The starting design is an 83-residue helical minibinder that rests its first and third helices against a DUF86 domain-containing protein from Bacillales.

Target: MYFVDLKRLETRLAYYEELLQEFSELNQGDIQNQQRSLERITHMLLEVMMDVGNQMIDGFIMRDPGSYDDIMDILVDEKVISKENGKSIKKLIPWRKELLQNYTELDASALYFAYKRECDALMQFPARVRTYIEQEMGPVSAFLPQKE

Starting binder: QSPQMEEVYALLKGLARLSQGGTAREKEEYPKMARARAAELFAAALREQDAQGASEEERRQLELQIAHYRYMMEKLIRRVKAN

Helix 3 does most of the work, lying across the target's Phe3, Phe60, Ile61 and Val140 and forming salt bridges with its Glu78 and Glu136. Helix 1 meets the target loop from Ile61 to Asp64. All structures and outcomes here are computed, by predicting each complex and evaluating its interface, and none is measured. Edited residues always belong to the binder, and the baseline is the best design so far.

The first candidate is Leu12→Tyr/Tyr69→Asp. Leu12 packs against target Ile61, while Tyr69 only grazes target Tyr2 and Phe3. Predicted binding is sharply reduced, and no reliable pose emerges. The ring may be too bulky at 12, or the new charge unwelcome at 69.

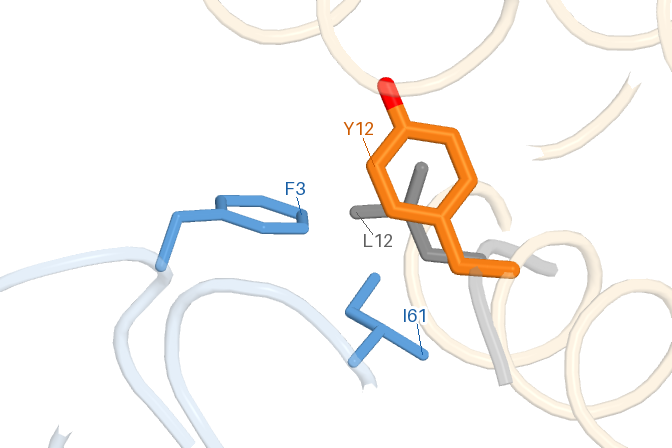
Leu12→Tyr near target Phe3 and Ile61, with the old side chain gray, the new one orange and target residues blue. In every panel, a dashed line is a polar contact in that particular model; the description keeps to bonds found in a majority of the models.

Next comes Tyr9→Lys/His68→Phe. Tyr9 lies against target Tyr2 and Ile61; His68 touches target Phe3 and Phe60 and hydrogen-bonds to the Gly59 backbone. Predicted binding is improved, and this becomes the baseline. Lys9 keeps Ile61 and adds a salt bridge to target Asp58. Phe68 gives up the hydrogen bond but also reaches target Met137 and Val140, plausibly suiting this greasy pocket better than a polar ring. Either edit could account for the gain.

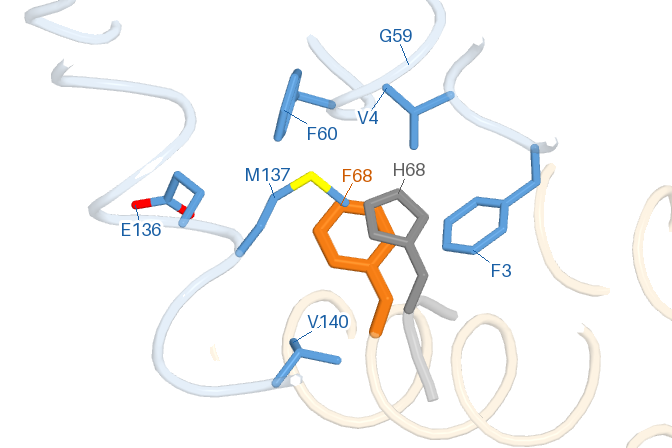
His68→Phe among target Phe3, Phe60, Met137 and Val140.

Leu64→Tyr/Phe68→His changes a leucine now resting on target Met1 and reverts the phenylalanine in that pocket. The result is a poorer predicted binder. Tyr64 finds target Tyr2 and Leu144, but His68 holds only Phe3, so a less well filled pocket is a likely cause.

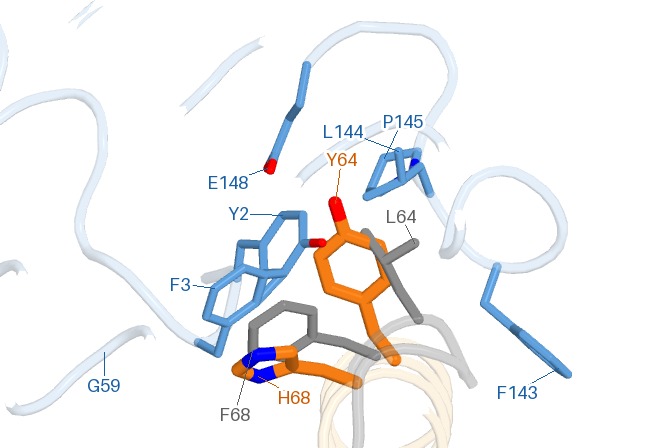
Phe68→His/Leu64→Tyr with target Tyr2, Phe3 and Leu144.

In Glu63→Leu/Gln65→Leu/Phe68→Met, the original residues respectively brush target Leu144, pack on target Phe3 and fill the pocket. The combination is expected to reduce affinity greatly. The leucines add no new contacts, Met68 misses target Met137, and binder Tyr71 loses its hydrogen bond to target Glu136. A flexible chain may fill the pocket less well than a ring.

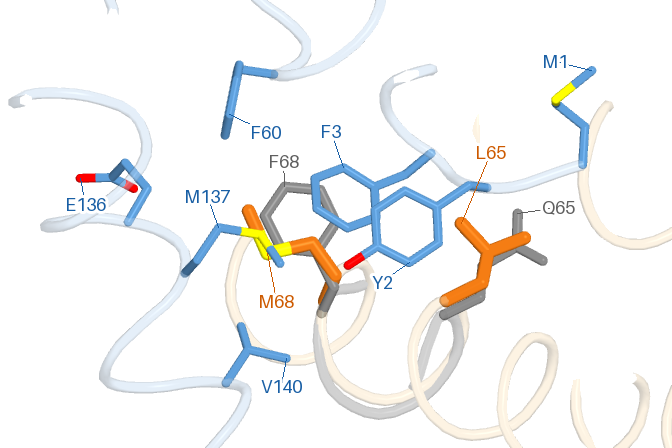
Phe68→Met/Gln65→Leu beside target Phe3, Phe60 and Met137.

Glu63→Met/Phe68→Tyr/Tyr71→Ile alters the same light Leu144 contact and the same pocket residue, plus the tyrosine bonded to target Glu136. Predicted binding falls steeply, with no dependable placement of the binder. Burying a hydroxyl at 68 and removing one at 71 are both possible costs.

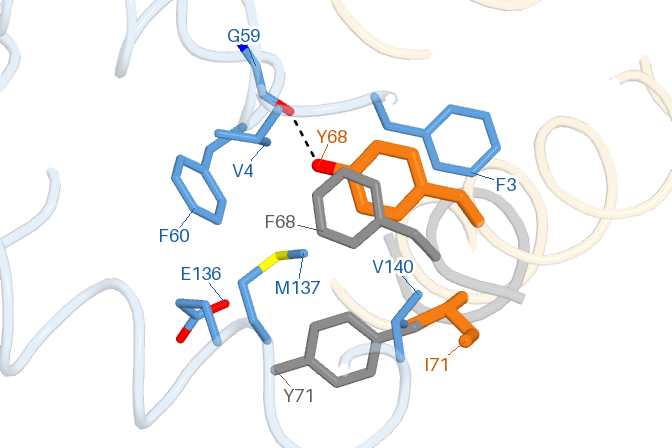
Phe68→Tyr/Tyr71→Ile near target Phe60, Glu136 and Val140.

Lys9→Gln/Leu12→Trp/Gln61→Asp replaces the partner of target Asp58, a leucine on target Ile61, and a glutamine hydrogen-bonded to the target's Tyr2 backbone. This is a far poorer predicted binder, and its pose is uncertain. Gln9 cannot form a salt bridge, and tryptophan may crowd position 12.

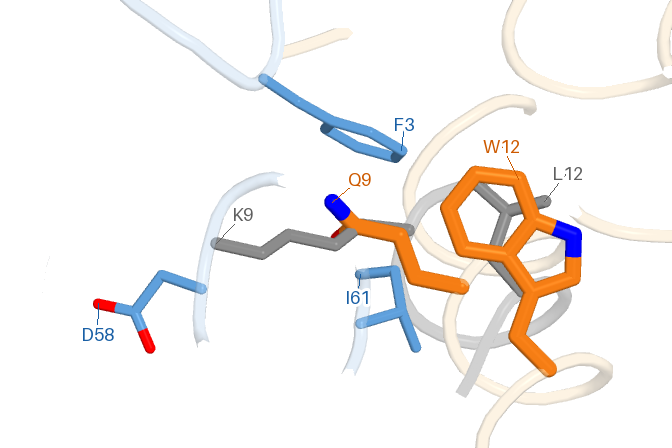
Lys9→Gln/Leu12→Trp with target Phe3, Asp58 and Ile61.

The next candidate is Lys13→Val/Leu64→Glu/Arg79→Gln. In the baseline, Lys13 and Arg79 pair with target Asp58 and Glu78, and Leu64 touches target Met1. These edits are predicted to diminish binding strongly. Both salt bridges vanish, and Glu64 only skims target Phe3 and Leu144, poor company for a charge. A new bridge from binder Arg17 to target Asp64 apparently cannot compensate.

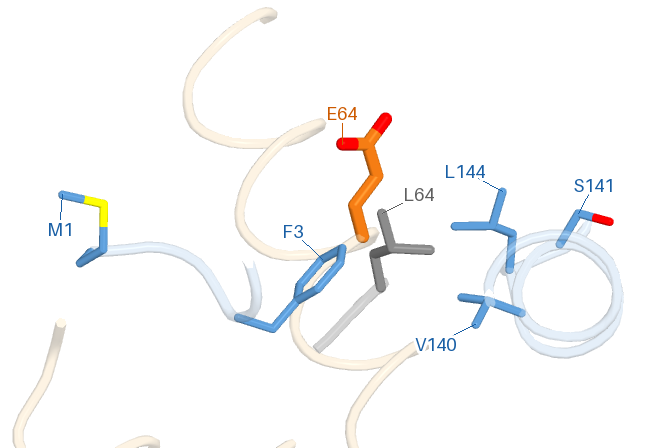
Leu64→Glu near target Met1, Phe3 and Leu144.

Gln61→Tyr/Ala67→Gly/Leu76→Asp involves the hydrogen bond to target Tyr2, an alanine just reaching target Val140 and Leu144, and a leucine on target Ile61. Expected affinity drops sharply, and the complex cannot be modelled with confidence. Glycine tends to loosen helices, and aspartate is an unlikely partner for isoleucine.

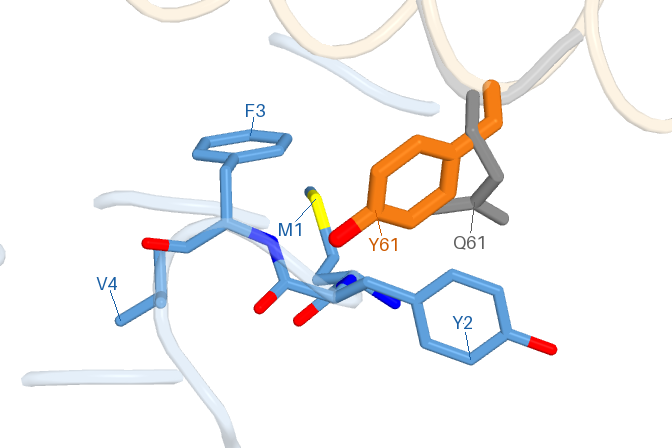
Gln61→Tyr, laid onto the earlier design's pose, beside target Met1, Tyr2 and Phe3.

With Ala16→Gln/Arg25→Gln/Leu64→Met, the starting points are an alanine hardly touching target Ile61, an arginine with no stable target contact, and the leucine on target Met1. Predicted binding is greatly improved, making this the new baseline. Gln16 hydrogen-bonds to the target's Ile61 backbone and packs along Met62 and Arg63, Met64 settles on target Leu144, and Gln25 stays off the interface. Elsewhere, binder Glu63 gains target Pro145, Phe68 gains target Gly59, and Arg70 bonds to the target's Phe143 backbone. The binder seems better anchored on both sides, though no edit is isolated.

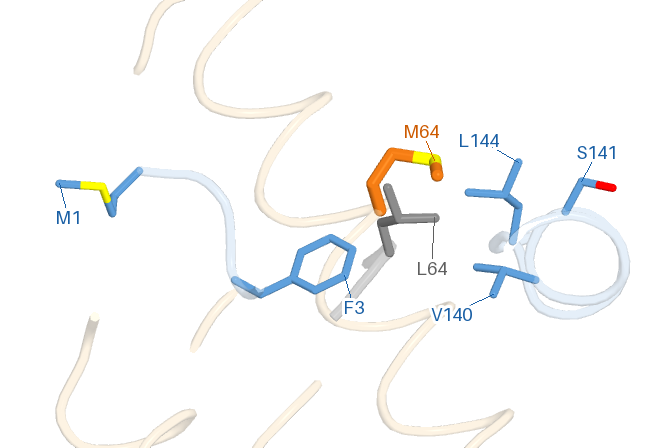
Leu64→Met with target Met1, Val140 and Leu144.

Lys9→Glu/Ala67→Thr reverses the charge facing target Asp58 and enlarges an alanine now packed against target Phe143 and Leu144. Predicted binding is much reduced. Glu9 loses the salt bridge and barely reaches target Ile61, probably repelled by Asp58. Thr67 only grazes target Val140, suggesting that a branched side chain fits badly here.

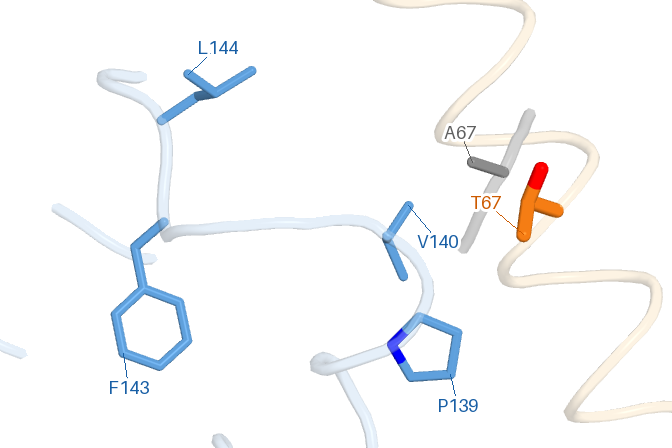
Ala67→Thr beside target Val140, Phe143 and Leu144.

Lys9→Tyr/Gln16→Ala/Ala67→Glu restores two starting residues, in place of those holding target Asp58 and the Ile61 backbone, and again changes the alanine on Phe143 and Leu144. The candidate is a much poorer predicted binder, and its pose shifts. Tyr9 packs on target Tyr2 and Ile61 and bonds to the Asp58 backbone, but Ala16 scarcely reaches the loop and Glu67 makes no lasting contact. Several anchors seem to weaken together.

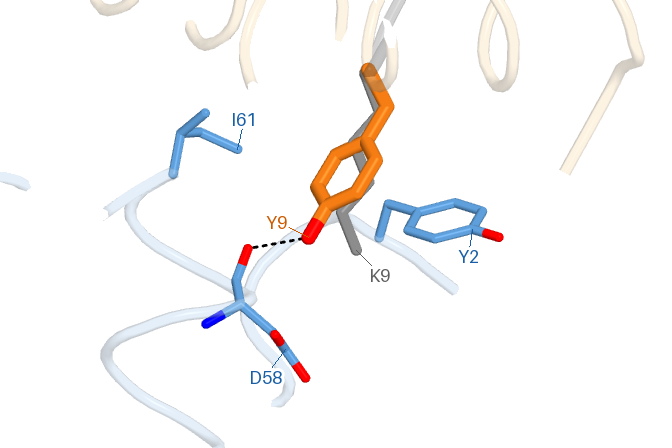
Lys9→Tyr with target Tyr2, Asp58 and Ile61.

Met64→Phe/Arg79→Lys swaps the residues on target Leu144 and Glu78. The pair is expected to reduce affinity substantially. Yet Lys79 keeps the salt bridge, and Phe64 touches more of the target: Met137, Val140, Phe143 and Leu144. The contacts offer no clear explanation, although the ring might intrude on space that binder Phe68 uses.

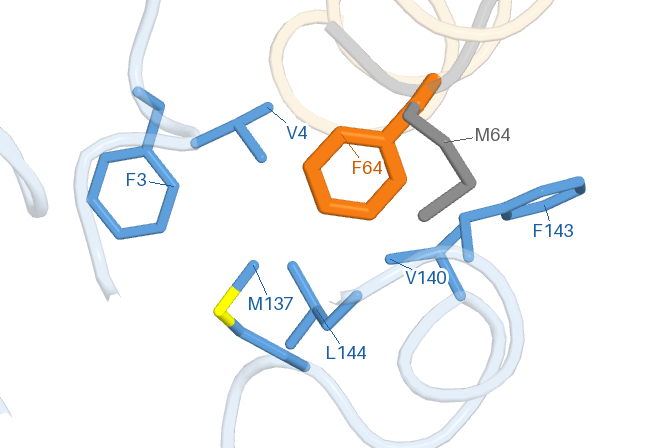
Met64→Phe among target Met137, Val140, Phe143 and Leu144.

In Lys13→Arg/Gln20→Tyr/Tyr71→Leu, the first two residues only skirt the target's surface around Asp58 to Asp64. Tyr71 bonds to target Glu136 and now also covers Pro139, Val140 and Phe143. A large loss of predicted binding follows. Arg13 bridges target Asp58 and Asp64, and Tyr20 packs on target Arg63, but Leu71 retains only Pro139. Losing the tyrosine probably outweighs those gains.

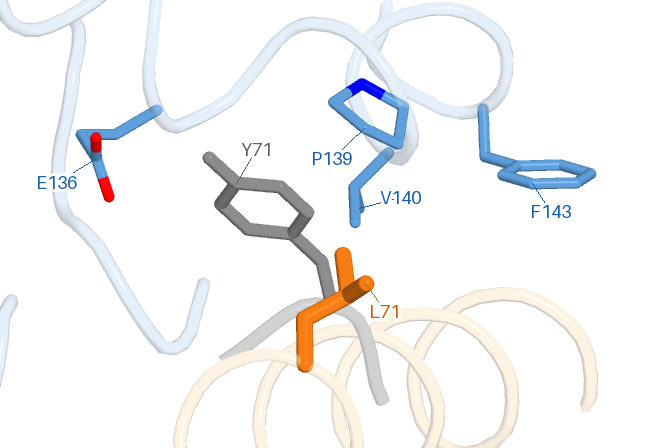
Tyr71→Leu against target Glu136, Pro139, Val140 and Phe143.

Gln1→Ser/Asp50→Ala changes two residues without steady target contacts. Predicted binding is essentially unchanged, and the baseline stays. Neither replacement engages the target. The recently gained contacts to target Pro145, Gly59 and the Phe143 backbone disappear here too, which suggests they contribute little.

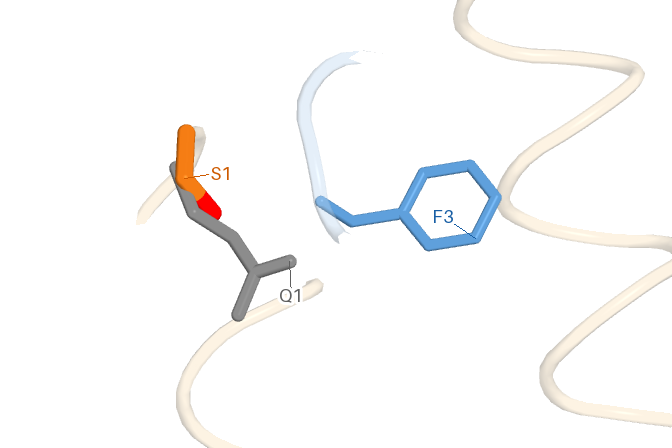
Gln1→Ser with target Phe3.

Leu12→Met/Lys13→Ser/Leu76→Phe replaces two leucines packed on target Ile61 and the lysine lightly touching that region. It is predicted to diminish binding severely, leaving no trustworthy pose. Reshaping both leucines at once may spoil the fit around Ile61.

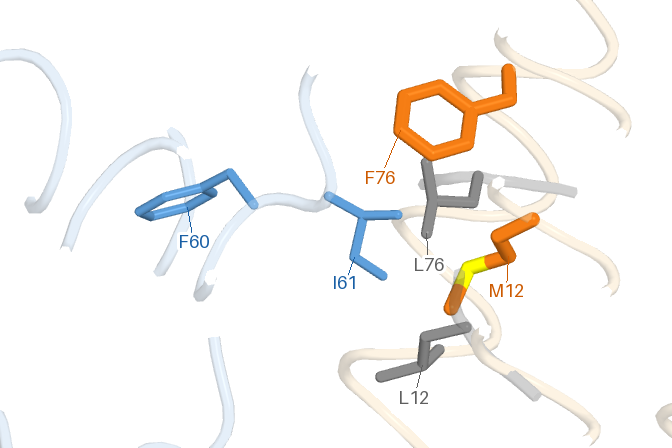
Leu76→Phe/Leu12→Met beside target Phe60 and Ile61.

Tyr71→Phe/Glu74→Leu removes the hydroxyl bonded to target Glu136 and a glutamate lying on target Phe143. Predicted binding is reduced. Phe71 keeps target Pro139 and Phe143 but loses Glu136 and Val140, while Leu74 hardly meets Phe143. The hydroxyl may help seat the ring, though the edit at 74 could share the cost.

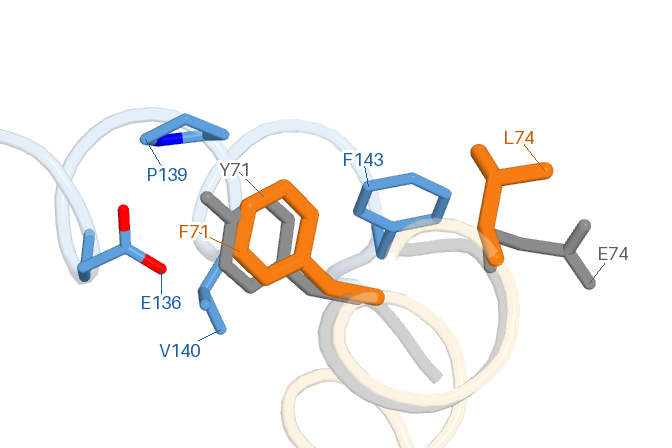
Tyr71→Phe/Glu74→Leu near target Glu136, Pro139 and Phe143.

Lys9→His/Leu12→Met/Glu63→Asp changes the residues on target Asp58, Ile61 and Pro145, respectively. This makes a poorer predicted binder. Met12 and Asp63 keep their partners, while His9 packs on target Tyr2 and Ile61 and trades the salt bridge for a bond to the Asp58 backbone. The missing charge pair is a plausible cause.

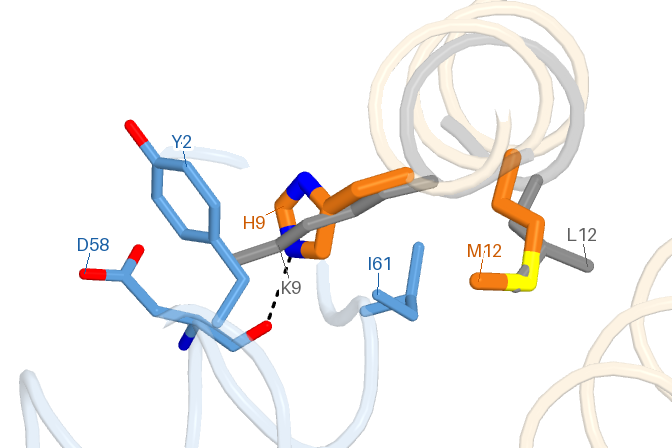
Lys9→His/Leu12→Met with target Tyr2, Asp58 and Ile61.

Leu12→Ile/Phe68→Met alters the leucine on target Ile61 and the ring touching target Phe3, Gly59, Phe60, Met137 and Val140. Expected affinity is much lower. Ile12 still meets Ile61, but binder Leu76 no longer does, and Met68 misses Gly59 and Met137. That again suggests an underfilled pocket, perhaps compounded by isoleucine's different shape.

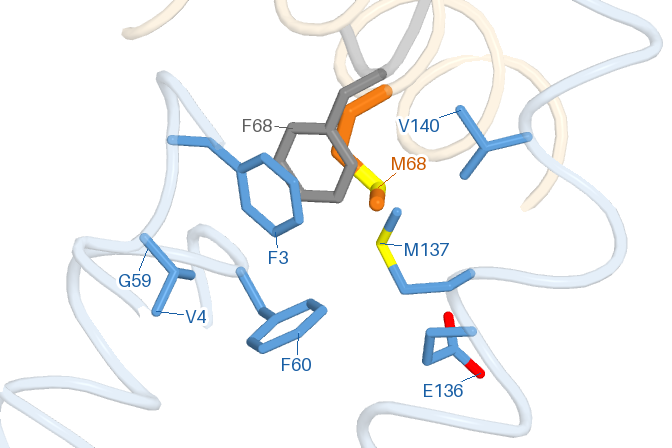
Phe68→Met among target Phe3, Phe60, Met137 and Val140.

The best design overall carries Tyr9→Lys/Ala16→Gln/Arg25→Gln/Leu64→Met/His68→Phe. Its predicted binding is far better than the start's, and its interface is modelled with confidence.

Final binder: QSPQMEEVKALLKGLQRLSQGGTAQEKEEYPKMARARAAELFAAALREQDAQGASEEERRQLEMQIAFYRYMMEKLIRRVKAN

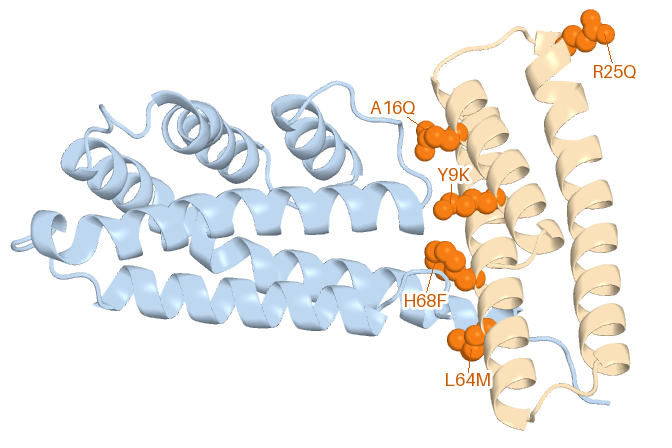
The whole final complex, with the target pale blue, the binder pale orange and side chains that differ from the start as orange spheres.

For this target, the predictions favor a hydrophobic center with well-placed polar anchors, bearing in mind that every candidate combines edits. On helix 3, they favor phenylalanine at 68 in the pocket formed by target Phe3, Phe60, Met137 and Val140, and tyrosine at 71, whose ring packs while its hydroxyl reaches target Glu136. Flexible methionine at 64 and small alanine at 67 suit the surface around target Leu144. Binder Leu12, Met72 and Leu76 surround target Ile61.

Around that center, they favor lysine at 9 facing target Asp58 and glutamine at 16 reaching the target's Ile61 backbone, with Lys75 and Arg79 kept opposite target Glu136 and Glu78. The changes to avoid are those seen in poorer predicted binders: aromatic rings at 12, 64 or 76, acidic residues at 9, 64, 67 or 76, and replacements for Phe68 or Tyr71. Extra contacts are no guarantee of better predicted binding, especially when they come at the expense of one of these anchors.